The binder covers a mostly greasy patch on its target, an antibiotic biosynthesis monooxygenase from Pseudomonas, whose sequence here may be a single domain of the protein. Two helices and the loop between them form the patch. Leucines, a tyrosine and a phenylalanine supply most of its oily surface, while arginines and a few acidic residues ring it with charge. The binder is a minibinder of 86 residues.

All structures and binding effects described here were computed; none was measured.

Target: MIIPSAYCSTDADQPETPTHFALLIDIEVAPAQQPDIAERLGRYLEQLRELFHQAPGYLGAELRASEDGRHLLGCVHWRSREDWETTWDCGATRSELFSDSLLRLGARSIHFDSFLVAERLA

Starting design: ELIITYKKLKELAKEEGMSEKNFEEMIDLLKKSKYFKVEDGKVIIKDSIIGPKGKPINLPILFEDGVAWLSITKEGVSIKFAPLSN

Predicted starting complex, target first:
């Protein structure tokens, strides 16, 4: 869910509590397809995680399936926006090929959002 | 603009283990993008794909049998491909 060990262990030497960067990917699917698409996304995430493992600042990722069967929520955590932008998103094209390939695989829509996550979360 | 021939890009994809089907699907995706042109045996990559800070771009692409990572820098294009496990 949240990756608390990466950001909950704030050192006392840090004068200000930094936030980490989270990319949210909301993937709309047909309810009948959600289990199959979720399994496939999990396998993709496994392969993408290996590619990300060597990326500076990558902290982890998770995938959640909504109870109503209509959404798959991916969340990718980075130490900072700069670390993410160095690895994946360096401009306006960040979602285009990924999104279009997901649509080809059966997703109905894809929405990206980004957050600065407060480290004070228990 | 960065230019790579269709033949060279296909060779890079093949070296990474992408099937001919995966390569053609990637080309179809590139044709739809406003940052790429595929014409006359070439893939033309517009400078606007590299943001105002000039940083490299890494683009994941999903296939039924694997995932590709298309990387674009000022020096050129590279591909990594990882098949889904059995």
């Amino acid at each position: 869910m949240i990756i608390p060990s990466a950001y909950c262990s704030t050192d006392a030497d840090q004068p200000e509590t930094p936030t980490h960067f989270a990319l949210l990917i909301d993937i709309e699917v047909a309810p009948a397809q959600q289990p199959d698409i979720a399994e496939r996304l999990g396998r993709y995430l496994e392969q993408l995680r290996e590619l990300f493992h060597q990326a500076p600042g990558y902290l982890g990722a998770e995938l959640r399936a909504s109870e109503d069967g209509r959404h798959l929520l991916g969340c990718v955590h980075w130490r900072s926006r700069e670390d993410w932008e160095t690895t994946w998103d360096c401009g306006a094209t960040r979602s285009e090929l990924f999104s279009d390939s997901l649509l080809r695989l059966g997703a109905r829509s894809i929405h990206f959002d980004s957050f600065l996550v407060a480290e004070r979360l228990a | 603009e960065l230019i790579i021939t269709y033949k060279k890009l296909k060779e890079l994809a093949k070296e990474e283990g992408m099937s001919e089907k995966n390569f053609e699907e990637m080309i179809d995706l590139l044709k739809k993008s406003k940052y790429f042109k595929v014409e006359d045996g070439k893939v033309i990559i517009k400078d606007s794909i590299i943001g105002p800070k000039g940083k490299p771009i890494n683009l994941p692409i999903l296939f039924e049998d694997g995932v590709a990572w298309l990387s674009i820098t000022k020096e050129g294009v590279s591909i990594k491909f990882a098949p889904l496990s059995n």

On the target, the first helix contributes Arg40, Arg43, Tyr44, Gln47, Leu48 and Leu51, the loop runs through Gly91 and Arg94, and the second helix contributes Leu97, Phe98, Ser101, Leu102 and Arg104. In the starting design, the binder met this surface with helix 2 (Leu29, Leu30), strand 4 (residues 58 to 63), strand 5 (Val67, Trp69) and the chain end near Leu84. Each mutant below was compared with the best design so far, which at first was the starting design.

## Mutant 1: Leu29Gln

This substitution on binder helix 2 ranked far worse than the starting design, which was kept. Leu29 had lain against the target's Asp100, Ser101 and Arg104. With Gln29 the model found no dependable placement for the complex, so no new contacts can be described. A likely reason is polarity: glutamine is close to leucine in length, but it brings an amide that prefers water to a spot where a greasy side chain had been buried.

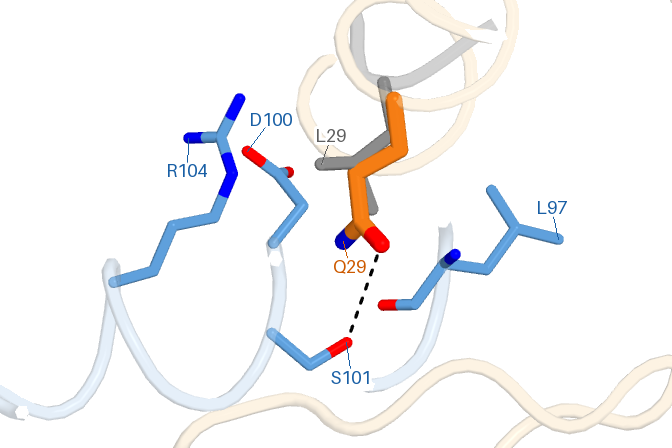
Leu29Gln on the binder, with the old side chain in gray, the new one in orange and target residues Leu97, Asp100, Ser101 and Arg104 in blue. Throughout, dashed lines are the polar contacts of just the one model drawn; the description keeps to bonds found in a majority of the models.

## Mutant 2: Leu62Pro

Proline at position 62, in the middle of binder strand 4, was computed to be strongly unfavorable, and the starting design stayed in place. Leu62 had reached into a pocket lined by the target's Tyr44, Phe98, Leu102 and Leu105, and its backbone had hydrogen-bonded to Ser101. The mutant gave no trustworthy pose. Proline has no backbone N–H and sits poorly within a strand, so a disturbed strand, along with the loss of leucine's larger side chain, probably explains the drop.

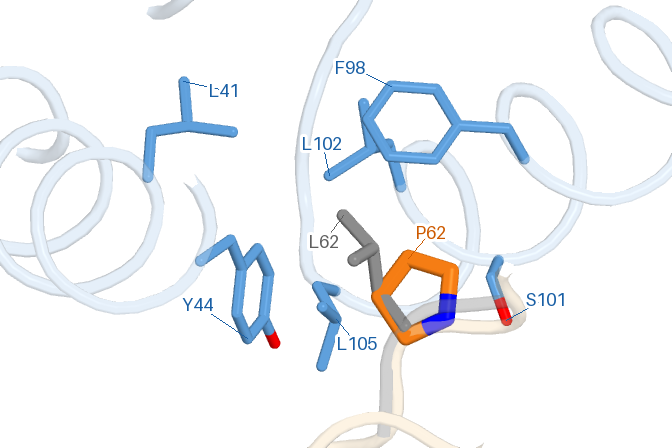
Leu62Pro beside target residues Leu41, Tyr44, Phe98, Ser101, Leu102 and Leu105.

## Mutant 3: Val67Ile

On binder strand 5, this substitution scored above the starting design and was carried forward, making the Ile67 design the best so far. Val67 had rested against the target's Gln47 and Leu48, and Ile67 touched the same two residues. Elsewhere, binder Leu59 and Pro60 both came up against Gly91, while the hydrogen bond from Ser33 to Glu96 disappeared. Isoleucine is one carbon larger than valine and just as greasy, so a slightly fuller contact with the first target helix is a reasonable inference.

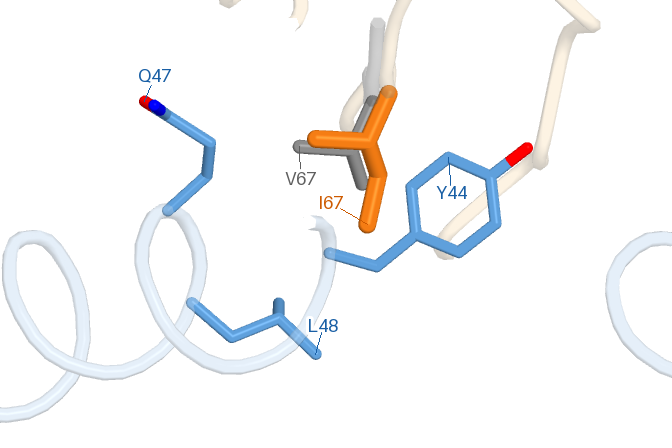
Val67Ile facing target residues Tyr44, Gln47 and Leu48.

## Mutant 4: Lys53Asn + Ile61Phe + Trp69Val

Computed binding went down by a large margin when these three substitutions were made together, and none was kept. Lys53, in a loop, had no steady contact with the target. Ile61 on strand 4 had leaned on Leu97, and Trp69 on strand 5 had covered Leu48 and Leu51. The mutant complex could not be placed with confidence. Replacing tryptophan with valine removes a broad aromatic surface, which may have contributed, but the three changes were not tested apart and the blame cannot be divided.

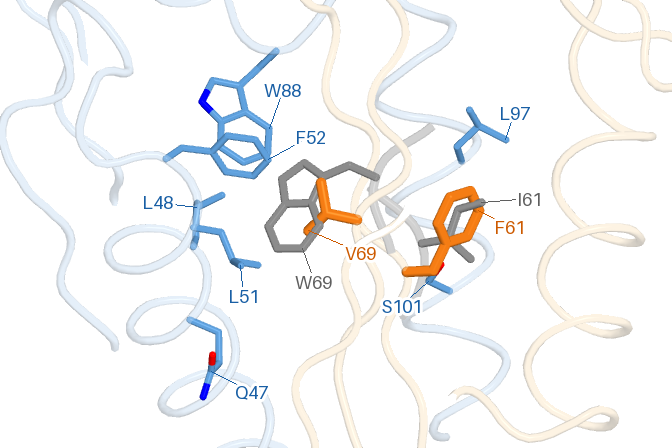
Trp69Val and Ile61Phe near target residues Gln47, Leu48, Leu51, Phe52, Trp88, Leu97 and Ser101.

## Mutant 5: Leu62Gln

Glutamine at position 62 ranked far below the best design so far, so Leu62 remained. In that design, Leu62 still filled the space between Tyr44, Phe98, Leu102 and Leu105 on the target, with its backbone bonded to Ser101. Once more no reliable pose emerged. Unlike proline, glutamine is an ordinary strand residue, so backbone disruption is a less obvious culprit here. The simpler inference is that a polar amide is costly among aromatic and leucine side chains.

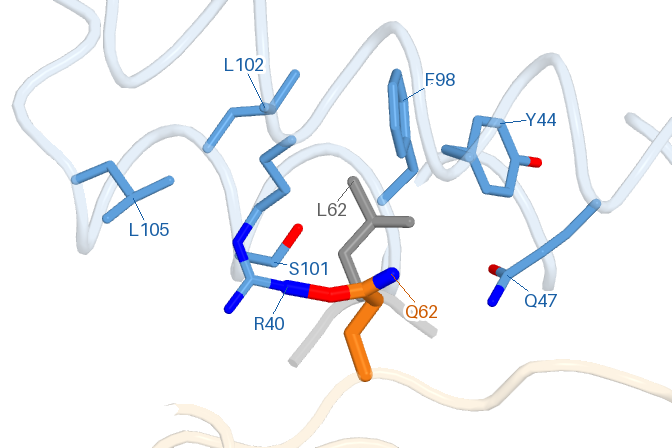
Leu62Gln among target residues Arg40, Tyr44, Gln47, Phe98, Ser101, Leu102 and Leu105.

## Mutant 6: Asn58Ser + Glu64Asp + Ser85Glu

Together these substitutions were expected to hurt binding, though not drastically, and the best design so far was unchanged. Asn58, at the start of strand 4, had made only glancing contact with the target's Thr87, Trp88 and Gly91; Ser58 gained a backbone hydrogen bond to Arg94. Residue 64 kept its backbone bond to Arg40 whether it was glutamate or aspartate. At position 85 the backbone bond to Arg43 survived, but the serine's hydrogen bond to Gln47 was lost. Pro60 also left Gly91, and Ala82 left Gln47. These losses fit the poorer rank, but they cannot be assigned to any one substitution.

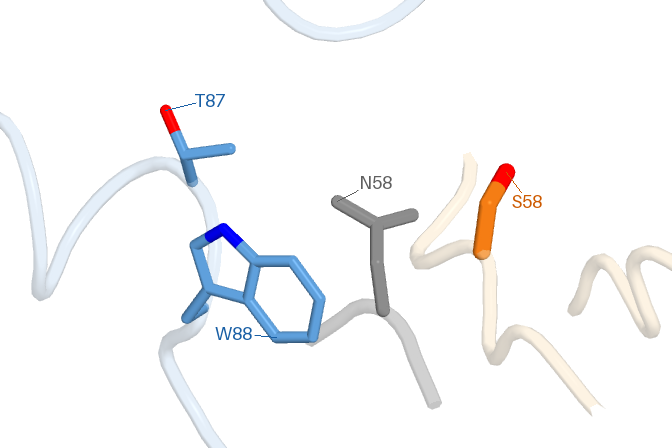
Asn58Ser beside target residues Thr87 and Trp88.

## Mutant 7: Ser48Ala

This loop substitution left predicted binding about the same, and it was not carried forward. Ser48 had come only lightly near the target's Cys90 and Arg94, and Ala48 made no lasting contact. Two small contacts elsewhere, Lys55 with Thr86 and Pro60 with Gly91, also vanished without a visible cost. The likely reading is that a side chain with so little to do at the interface can lose its hydroxyl freely.

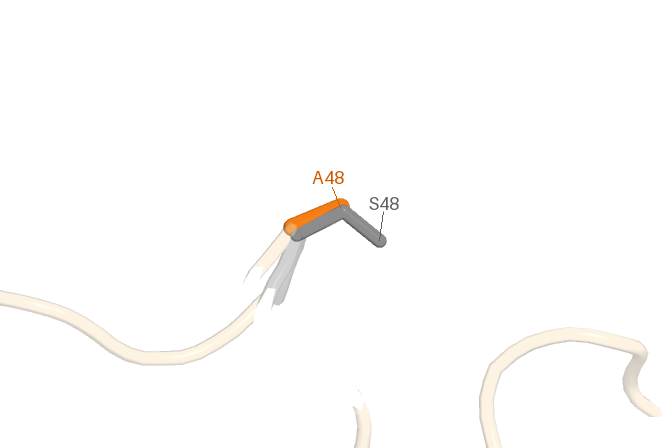
Ser48Ala in a binder loop, with no target residue close enough to be drawn.

## Mutant 8: Leu29Gln

The first substitution was repeated, now alongside Ile67, and it again ranked far worse; Leu29 stayed. This time the contacts could be read. Leu29 had covered Asp100, Ser101 and Arg104 on the target, whereas Gln29 offered a hydrogen bond to Ser101. Binder Glu25 gained a salt bridge with Arg104, and Leu62 touched Ser101. Against that, Pro60 lost its backbone pairing with Phe98 and its contact with Gly91, and Ser85 lost its backbone bond to Arg43. The new polar contacts apparently did not repay the loss of greasy packing by leucine.

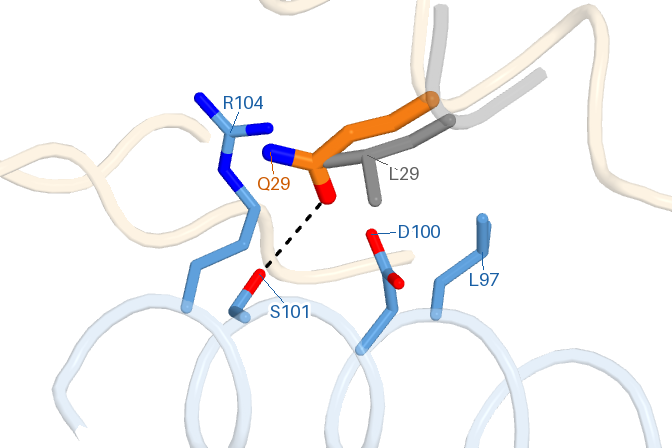
Leu29Gln, in the design carrying Ile67, near target residues Leu97, Asp100, Ser101 and Arg104.

## Mutant 9: Asn58Leu

Leucine at position 58 was computed to be favorable, and it joined Ile67 in the best design so far. Asn58 had merely grazed Thr87, Trp88 and Gly91, while Leu58 settled against the target's Phe52. Pro60 and Trp69 both moved onto Tyr44, and Leu84 onto Arg40. In exchange, Ile57 lost Cys90, and Pro60 lost Trp88 and Gly91. Asparagine is polar and leucine is not, so a better match to the aromatic ring of Phe52 is the probable source of the gain.

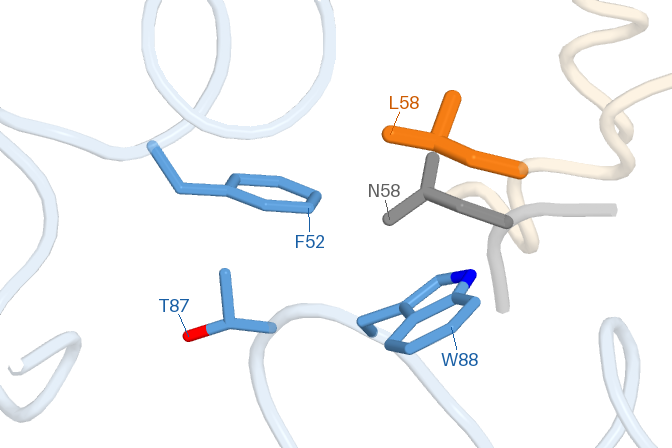
Asn58Leu with target residues Phe52, Thr87 and Trp88.

## Mutant 10: Ile57Val + Leu59Met + Ile67Met

This trio scored below the best design so far and was dropped. Val57 lay against the target's Arg94, where Ile57 had only brushed Asp89 and Gly91. Met59 kept Leu97 but exchanged Gly91 for Arg94. Met67 touched Leu48, in place of Ile67's contacts with Tyr44 and Gln47. Three backbone hydrogen bonds appeared, from Ser48, Phe63 and Pro83, but Lys34 lost its own to Glu96, and Pro60 and Trp69 both came away from Tyr44. Reduced cover over Tyr44 is a plausible cause, though the substitutions were not separated.

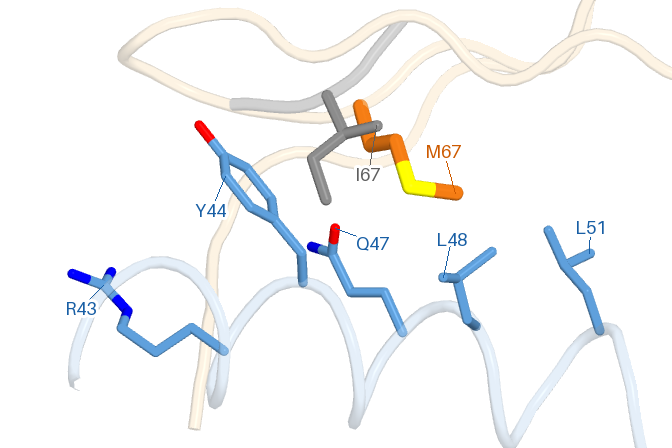
Ile67Met facing target residues Arg43, Tyr44, Gln47, Leu48 and Leu51.

## Mutant 11: Tyr35Met

Methionine in place of this loop tyrosine ranked worse, and Tyr35 was retained. The tyrosine had lain across the target's Arg94 and Ser95. Met35 made only faint contact with the neighboring Glu96 and Leu97. A flat aromatic ring can stack well on an arginine side chain, and losing that surface probably accounts for the decline.

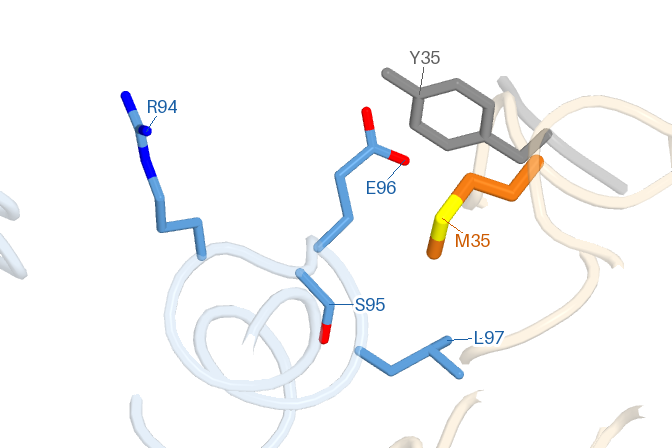
Tyr35Met near target residues Arg94, Ser95, Glu96 and Leu97.

## Mutant 12: Ser48Ala + Glu64Ala + Thr73Ser

Computed binding went up with this combination, and all three substitutions were carried forward beside Ile67 and Leu58. The contacts do not explain the gain. Positions 48 and 73 had no steady contact with the target before or after, and residue 64 kept its backbone hydrogen bond to Arg40. Ser48Ala had made no real difference alone in an earlier design, but that does not show which of the three mattered here.

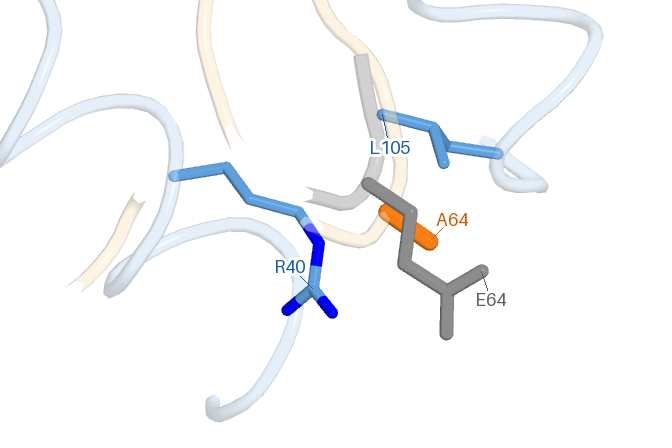
Glu64Ala beside target residues Arg40 and Leu105.

## Mutant 13: Leu29Phe

Phenylalanine at position 29 was expected to hurt binding badly, so leucine was kept. Phe29 touched the same target residues as Leu29 had: Asp100, Ser101 and Arg104. The only listed loss was Glu25's contact with Arg104, which seems small beside the size of the drop. Phenylalanine is greasy too, so polarity cannot be the problem; its bulkier, rigid ring may fit this site poorly, though the contacts do not prove it.

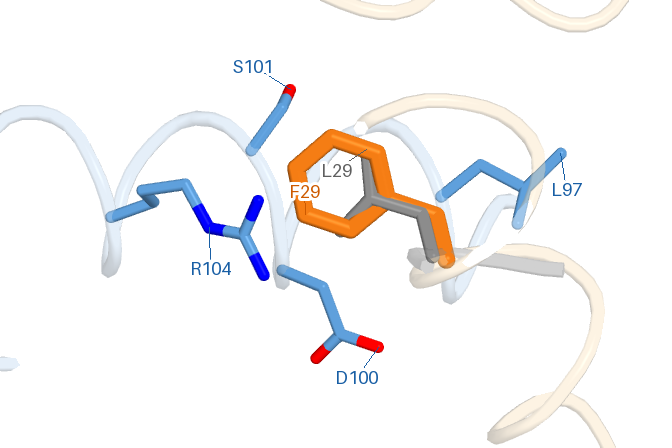
Leu29Phe with target residues Leu97, Asp100, Ser101 and Arg104.

## Mutant 14: Asp28Leu + Leu29Met + Leu58Ala

These substitutions together ranked far below the best design so far, and none was adopted. Position 28 had no steady target contact with either residue. Met29 held on to Ser101 and Arg104 but not Asp100. Ala58 lost both Leu58's packing on Leu51 and its backbone pairing with Gly91. Lys32 gained a salt bridge with Asp100, and Leu62 reached Tyr44 and Ser101, yet Pro60 and Trp69 left Tyr44, and Ile67 left Arg43. Alanine's much smaller side chain may have cost useful greasy contact, but the shares of the three changes remain unknown.

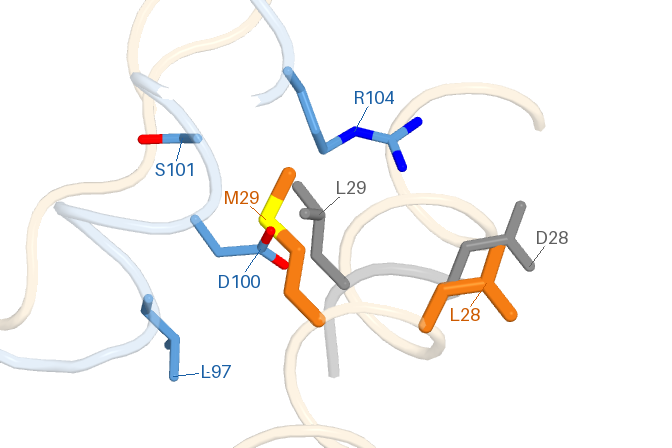
Leu29Met and Asp28Leu near target residues Leu97, Asp100, Ser101 and Arg104.

## Mutant 15: Lys34Gly

Glycine at position 34, in the loop after helix 2, scored far below the best design so far, and Lys34 was kept. The lysine had no steady contact with the target in that design, and the mutant complex had no dependable pose, so contacts cannot explain the result. Glycine makes a chain more flexible, and a loosened loop is one possible cause.

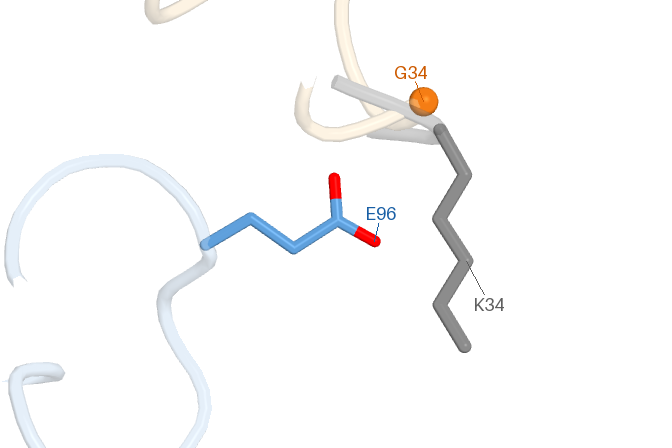
Lys34Gly laid onto the earlier design's pose, with target residue Glu96.

## Mutant 16: Ser33Asp + Tyr35Phe + Phe63Ile

With these three substitutions the mutant ranked level with the best design so far, and they were not carried forward. Asp33 gained hydrogen bonds to Ser95 and to the backbone of Glu96, and packed on Leu97. Phe35 lay against Arg94 and Ser95, and Ile63 gained a backbone bond to Arg40. Further gains included a salt bridge from Asp28 to Arg104, but Leu59 lost Leu97. So many added contacts without a better rank may reflect offsetting costs, such as an acid placed near Glu96; the contacts alone do not settle it.

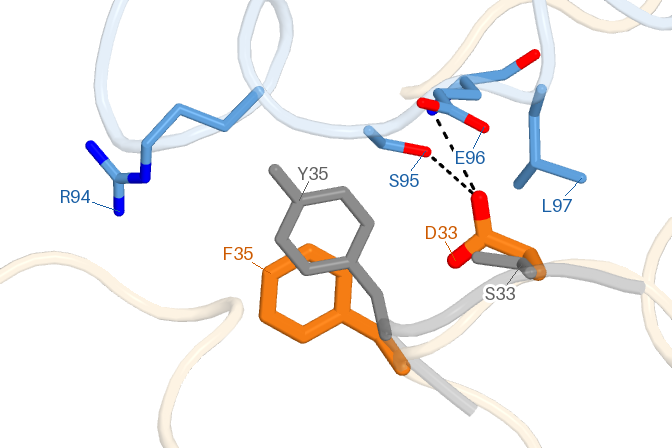
Ser33Asp and Tyr35Phe near target residues Arg94, Ser95, Glu96 and Leu97.

## The final design

The overall best was the design from mutant 12, carrying Ser48Ala, Asn58Leu, Glu64Ala, Val67Ile and Thr73Ser. It ranked far better than the starting design, and its predicted interface was confident.

Final design: ELIITYKKLKELAKEEGMSEKNFEEMIDLLKKSKYFKVEDGKVIIKDAIIGPKGKPILLPILFADGIAWLSISKEGVSIKFAPLSN

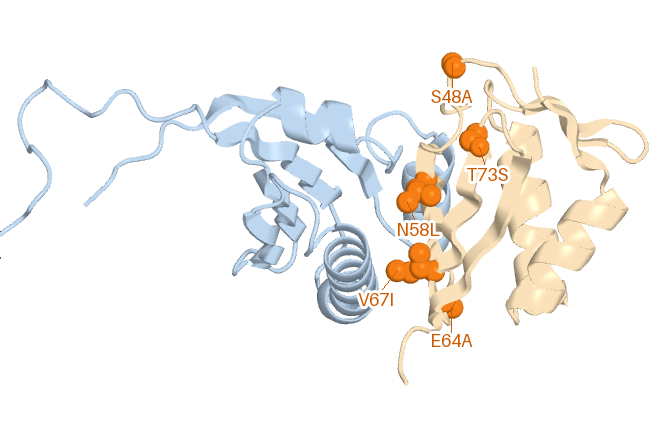
The whole final complex, target in pale blue and binder in pale orange, with the side chains that differ from the starting design as orange spheres.

## What this target wants from a binder

The predictions favor a greasy core with leucine at two key positions. Leu29 sat over Asp100, Ser101 and Arg104, and glutamine failed there twice and phenylalanine once; methionine was tried only in a losing combination. Leu62 belonged between Arg40, Phe98 and Leu102, where both proline and glutamine were strongly unfavorable.

Around that core, the predictions favor leucine over asparagine at position 58 and isoleucine over valine at 67. Trp69 spanned Tyr44, Gln47, Leu48 and Leu51 in the final model, and Ile61 met Leu97. Keeping both is prudent, although they were changed only together. At position 35 an aromatic residue looks preferable to methionine for covering Arg94 and Ser95; phenylalanine was tolerated there, in company with other changes.

Polar side chains in the greasy center and proline within strand 4 are best avoided, as is glycine at position 34, even though its lysine touched little. Away from the core there was more freedom: alanine was acceptable at 48, and at 64 the backbone bond to Arg40 persisted with glutamate, aspartate or alanine. Finally, new hydrogen bonds or salt bridges did not guarantee a better rank, least of all when they replaced well-packed leucine.